# Designing a minibinder for magnesium-dependent phosphatase-1

The target is magnesium-dependent phosphatase-1 from Neocallimastigaceae.

Target sequence: MALEFEGFKYLPKVVVFDLDYTLWPLYVDCLSGPPFRLVNHVVTDRSGDRVKFYKDVPLIIHSLKRNGIKVGIASRTGAISWAEQIIQLIPLPLIQEDEVPKSEIYSKTLKDIVDVVEIYPTSKIRHIKQIAKRLNINLNEILFFDDETRNIRDLKSIGVTSIFVDDGMSIKVLHEGLREFNKNMNNYYS

Starting binder: EYYTEEELLELLDGMSDEELKEFVKENYPDFYEENKGLPMHKFIGKFIEYFRNNPEARKLRKQ

Structure prediction before any mutation:
């Protein structure tokens, strides 16, 4: 079942995720590289090393989209082309509901589902400012998740609700982020 | 004589999108002309990969 957010007075216009150690427990630039292949719905690199999301990631992202919240990717990886190839291949499994045929569960990739992608090894401030510009939104309408404290500090400094991810994205971490976002929006409108 | 990727990235971090485009136009005109139609998020990544993979691009003039 998709997550529901009716308990939150304010919802972000976009939720932005880092890739490495936020959506999947690896560094893309530490893989062996292409060819990247889809083997039994799992992306593998040249050496057969697998790229898999943290358990809650598909549910989180699909639930955000169902609730009208855009989804963005912001990654500082130096392996720009590899990350781009992986997100174009990796299935984001559909939420298994009675109406979804088994043949369709793996039919959409991460790239198919997300609204904006920024992948290049600059300061994360550039990624977030670009996302805000592309979506025509204010920085305070963004909820951001990242596993690196430097990125969290930098984005908080420009008014972005930013949540440190210690052990990958989870439903618990998402709810923490939504609570912090609401706290910040309450202050902004006061 | 040669600038590292790290030195380039530090330089770019100090620039707005408009300044970054102008910097590339002034210092890498052939790359700029071939790629100026790309949306900014593609332009940035493609330029960094071009710099990484092209030894001549690393000969960035010092002030």

All structures and binding effects here are computed predictions, not measurements.

## Candidate 1

The parent, meaning the best binder so far, receives threonine in place of Glu18, arginine in place of Met40 and valine in place of Ile48. Glu18 has no steady target contact, while Met40 and Ile48, in helix 4, rest against target Gln130 and Pro121 respectively. Is binding unaffected?

Prediction: No, it drops sharply, and no reliable binding arrangement emerges. Added charge at 40 and shorter reach at 48 may disturb packing.

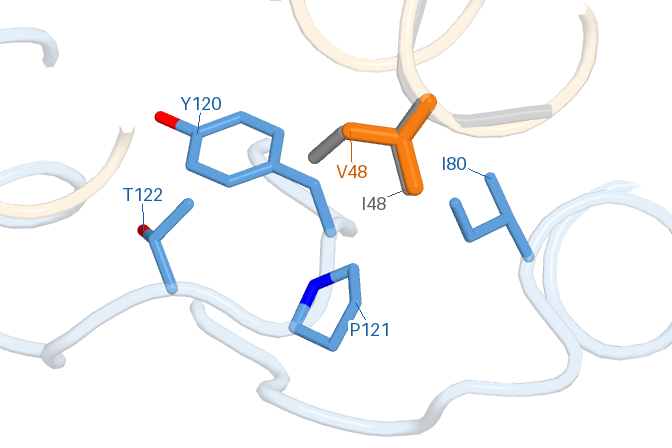
Valine in place of Ile48, overlaid on the parent's pose near target Tyr120 and Pro121, with the old side chain gray, the new orange and target residues blue. Throughout, dashed lines are the polar contacts of just the one model drawn; some don't hold up in repeat predictions, and the text doesn't count them.

## Candidate 2

The backbone of loop residue Met15 hydrogen-bonds to target Arg126, His41 contacts target Glu118 and Arg134, and Lys42 grazes target Glu84. Do glutamate in place of Met15, methionine in place of His41 and arginine in place of Lys42 damage the interface?

Prediction: Yes, binding likely suffers badly, with placement uncertain. One possible cause is that methionine cannot reproduce histidine's hydrogen bond to Arg134.

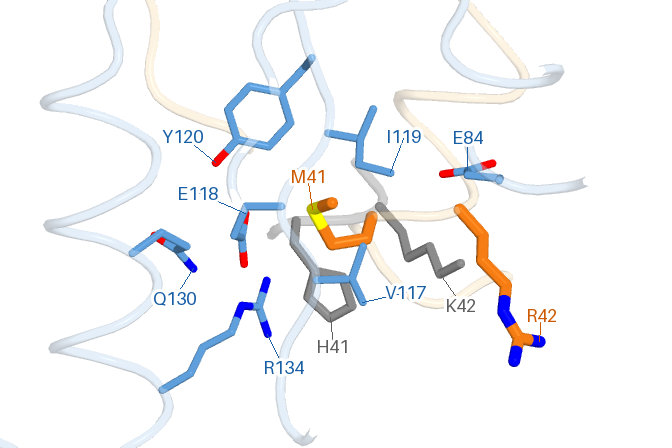
Methionine in place of His41 and arginine in place of Lys42, with target Glu84, Glu118 and Arg134.

## Candidate 3

In helix 1, Leu9 lies against target Pro121, and Asp13 hydrogen-bonds to the backbone of target Ser123. Do arginine in place of Leu9 and threonine in place of Asp13 affect binding?

Prediction: Yes, they weaken it greatly, leaving no dependable complex. Arginine may suit the nonpolar proline ring poorly, and threonine lacks aspartate's carboxylate.

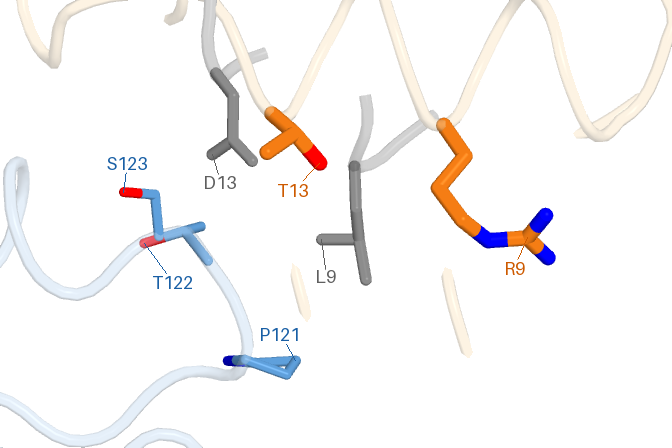
Arginine in place of Leu9 and threonine in place of Asp13, overlaid on the parent's pose by target Pro121 and Ser123.

## Candidate 4

Ser16 skims target Arg126, Gly45 skims target Ile80 and Tyr120, and Ile48 meets target Pro121. With glutamate in place of Ser16, tryptophan in place of Gly45 and lysine in place of Ile48, does this candidate outperform the parent?

Prediction: No, it falls far short and cannot be placed reliably. Tryptophan may crowd the interface, while lysine brings charge to a nonpolar contact.

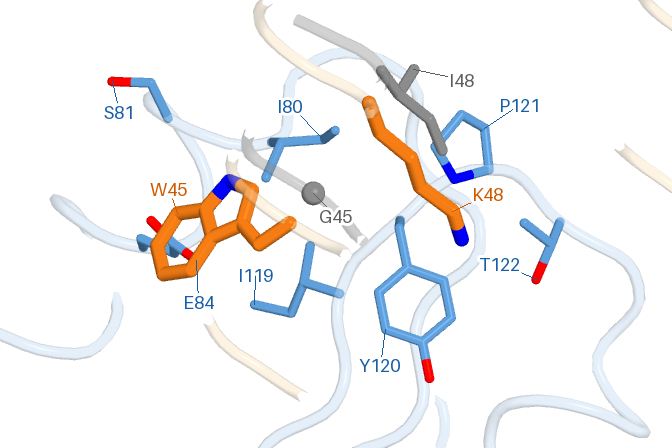
Tryptophan in place of Gly45 and lysine in place of Ile48, overlaid on the parent's pose near target Ile80, Tyr120 and Pro121.

## Candidate 5

Leu9, Ser16 and Met40 face target Pro121, Arg126 and Gln130 respectively. Would isoleucine in place of Leu9, alanine in place of Ser16 and serine in place of Met40 leave binding unchanged?

Prediction: No, it would drop steeply, with no convincing fit. Serine may be too small to replace methionine's packing.

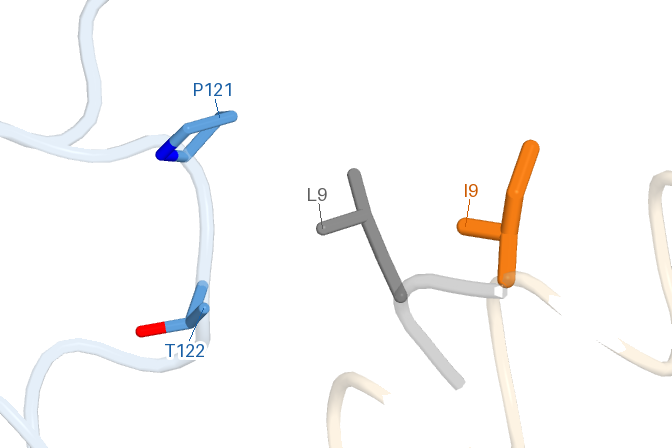
Isoleucine in place of Leu9, overlaid on the parent's pose beside target Pro121 and Thr122.

## Candidate 6

In helix 2, Asp17 forms salt bridges with target Arg126 and Lys133, and Leu20 brushes Arg126. In helix 4, Arg52 hydrogen-bonds to the backbone of target Gly78. Do glutamate in place of Asp17, tyrosine in place of Leu20 and lysine in place of Arg52 harm the interface?

Prediction: Yes, severely, and the binding geometry is unresolved. Charges are preserved, so altered length or bulk may be responsible.

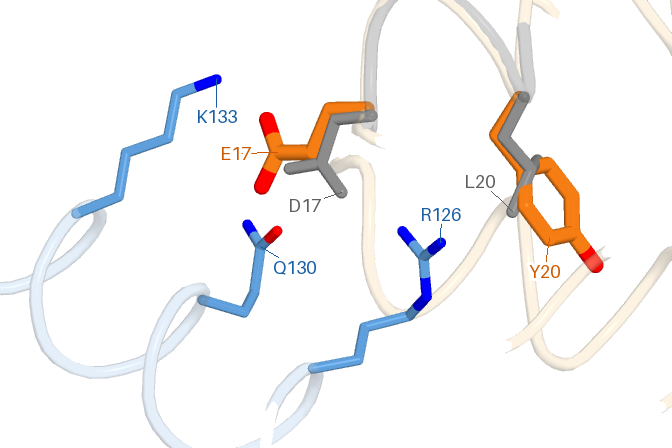
Glutamate in place of Asp17 and tyrosine in place of Leu20, overlaid on the parent's pose near target Arg126 and Lys133.

## Candidate 7

Leu9 sits against target Pro121, and Met40 against target Gln130. Do isoleucine in place of Leu9 and phenylalanine in place of Met40 do anything to binding?

Prediction: Yes, they strengthen it greatly, and this candidate becomes the parent. Ile9 touches target Pro121 and Thr122, and Phe40 touches target Arg126 and Gln130. Lys42 gains a salt bridge to target Glu84, while Asp17 loses its bridge to target Lys133 and His41 its hydrogen bond to target Arg134. Broader packing plausibly explains the gain. Ile9 also appears in candidate 5, which hints that the aromatic ring matters, but neither mutation is tested alone.

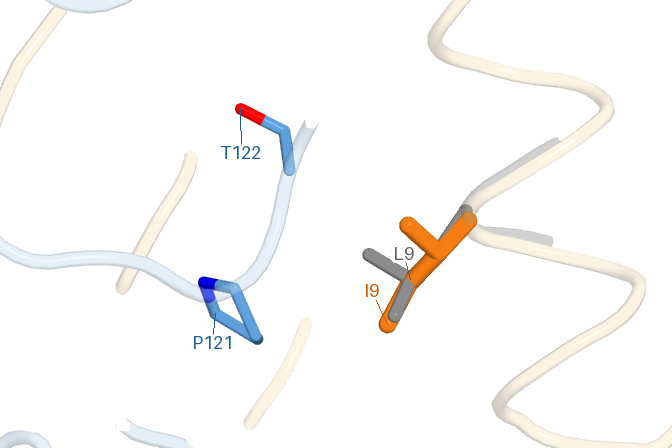
Isoleucine in place of Leu9, beside target Pro121 and Thr122.

## Candidate 8

Asp13 bonds to target Ser123, Asp17 to target Arg126 and Gln130, and Ile44 rests on target Tyr120 and Arg126. Do alanine in place of Asp13, lysine in place of Asp17 and valine in place of Ile44 improve on the parent?

Prediction: No, binding is far weaker, with no settled orientation. Alanine removes a hydrogen-bond acceptor, lysine probably repels Arg126, and valine offers less packing surface.

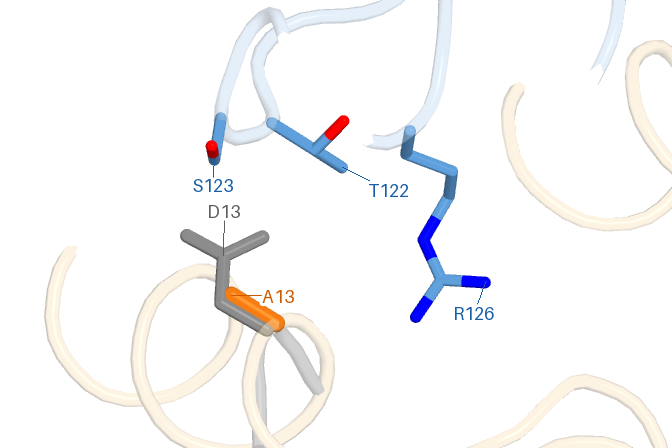
Alanine in place of Asp13, overlaid on the parent's pose near target Ser123 and Arg126.

## Candidate 9

Leu12's backbone hydrogen-bonds to target Arg126, and Arg52 bonds to target Gly78. Is binding indifferent to glutamine in place of Leu12 and tyrosine in place of Arg52?

Prediction: No, it drops heavily, and the modelled complex is unreliable. Glutamine keeps the backbone but might unsettle helix 1, and rigid tyrosine may miss Gly78.

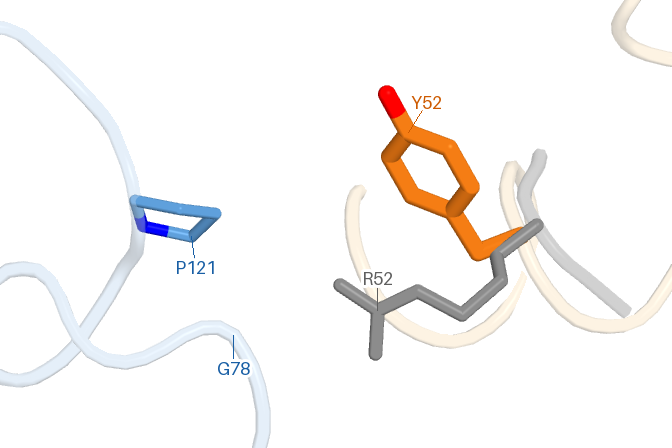
Tyrosine in place of Arg52, overlaid on the parent's pose near target Gly78 and Pro121.

## Candidate 10

Phe40 covers target Arg126 and Gln130, while Glu49 touches target Ile80 and hydrogen-bonds to the backbone of target Ser81. Do leucine in place of Phe40 and aspartate in place of Glu49 damage the interface?

Prediction: Yes, binding likely suffers greatly, with placement in doubt. Both side chains shrink and may no longer reach their partners.

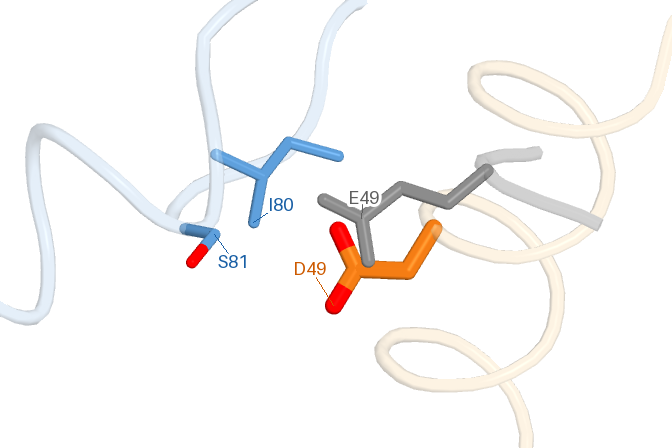
Aspartate in place of Glu49, overlaid on the parent's pose by target Ile80 and Ser81.

## Candidate 11

Gly45 lightly touches target Ile80 and Tyr120, Arg52 bonds to target Gly78, and loop residue Pro55 has no lasting target contact. Do alanine in place of Gly45, glutamine in place of Arg52 and alanine in place of Pro55 alter binding?

Prediction: Yes, they strengthen it, and all three carry forward into the new parent. Ala45 nestles against Tyr120, Gln52 keeps the Gly78 bond, and Ala55 still has no steady partner. Ile48 gains contact with Ile80, although Asp17 loses its bond to target Gln130 and Lys42 its bridge to target Glu84. Alanine at 45 may fill a small gap and steady helix 4, but its contribution is not isolated.

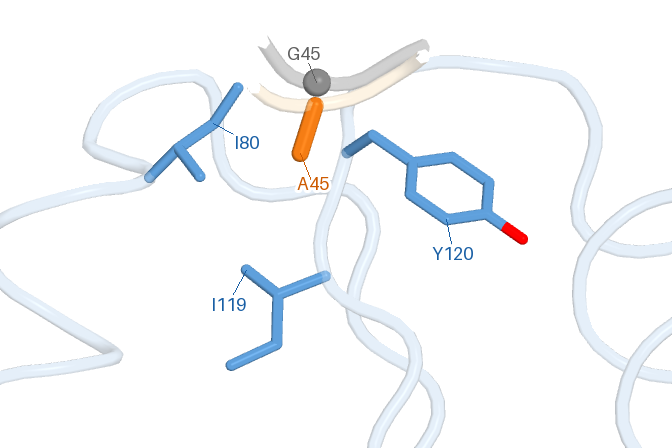
Alanine in place of Gly45, with target Ile80 and Tyr120.

## Candidate 12

Leu12's backbone and Leu20 meet target Arg126, the latter only faintly, and Glu49 contacts target Ile80 and Ser81. Do glutamine in place of Leu12, lysine in place of Leu20 and aspartate in place of Glu49 outperform the parent?

Prediction: No, they underperform badly, giving no trustworthy arrangement. Lysine may repel Arg126, though Gln12 and Asp49, each seen in an earlier setback, are also suspects.

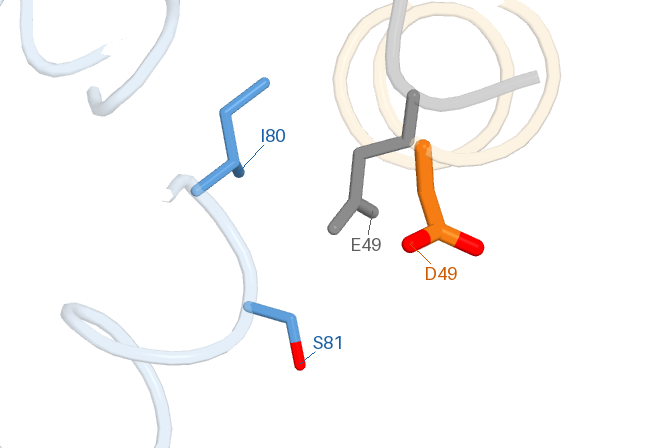
Aspartate in place of Glu49, overlaid on the parent's pose near target Ile80 and Ser81.

## Candidate 13

Met15's backbone bonds to target Arg126, and Ala45 abuts target Tyr120. Would glycine in place of Met15 and asparagine in place of Ala45 leave binding untouched?

Prediction: No, it would fall sharply, with no clear docking position. Glycine may loosen the loop, and asparagine, like tryptophan earlier, may be too large at 45.

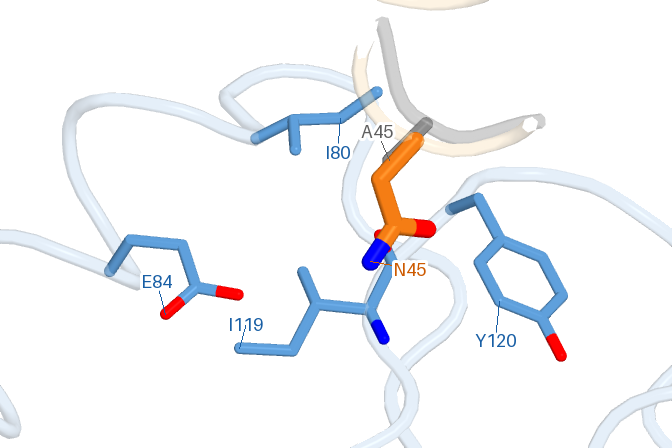
Asparagine in place of Ala45, overlaid on the parent's pose near target Ile80 and Tyr120.

## Candidate 14

Asp13 contacts target Thr122 and Ser123, Leu20 grazes target Arg126, and Ala45 meets target Tyr120. Do glutamate in place of Asp13, alanine in place of Leu20 and proline in place of Ala45 hurt the interface?

Prediction: Yes, considerably, and the fit is uncertain. Proline probably distorts helix 4, and glutamate may overshoot Ser123.

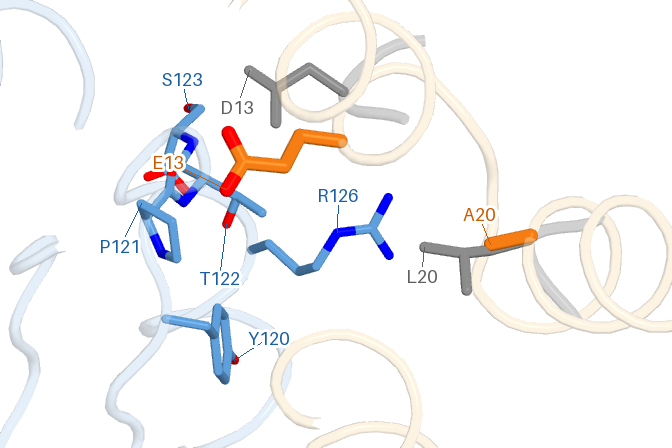
Glutamate in place of Asp13 and alanine in place of Leu20, overlaid on the parent's pose near target Ser123 and Arg126.

## Candidate 15

Asp13 and Gln52 bond to target Ser123 and Gly78 respectively, and Phe40 now rests on target Gln130. Do asparagine in place of Asp13, threonine in place of Phe40 and methionine in place of Gln52 change binding?

Prediction: Yes, they weaken it markedly, leaving no credible pose. Losing a charge, an aromatic surface and a hydrogen-bond donor could each contribute.

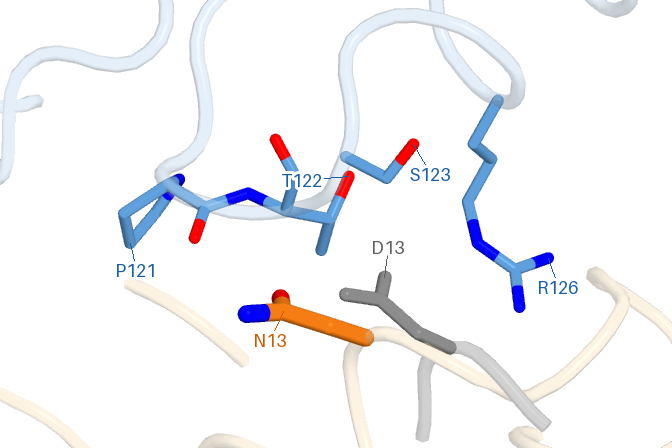
Asparagine in place of Asp13, overlaid on the parent's pose by target Thr122 and Ser123.

## What this target wants

Candidate 11 is best overall, with a confidently modelled interface and predicted binding far above the starting design's. It carries Ile9, Phe40, Ala45, Gln52 and Ala55.

Final binder: EYYTEEELIELLDGMSDEELKEFVKENYPDFYEENKGLPFHKFIAKFIEYFQNNAEARKLRKQ

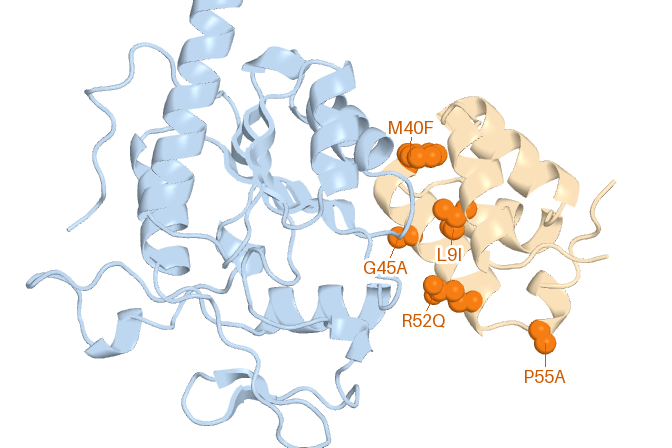
The final complex, with the target pale blue, the binder pale orange and side chains that differ from the start as orange spheres.

The predictions favor nonpolar packing around the target's Tyr120–Pro121 loop, from isoleucines at binder positions 9, 44 and 48 and a small alanine at 45. Along the neighboring target helix, they favor aromatic Phe40 against Gln130 and retain His41 against Arg134.

Polar contacts complete the modelled interface. Binder Asp17 and the backbones of Leu12 and Met15 hold target Arg126, while binder Asp13, Glu49 and Gln52 hydrogen-bond to the backbones of target Ser123, Ser81 and Gly78 respectively.

Because mutations always come in groups, individual preferences remain inferences. The predictions argue against positive charge at 9, 17, 20 or 48, small or charged residues at 40, anything larger than alanine at 45, and changing the length of the acidic side chains at 13, 17 and 49.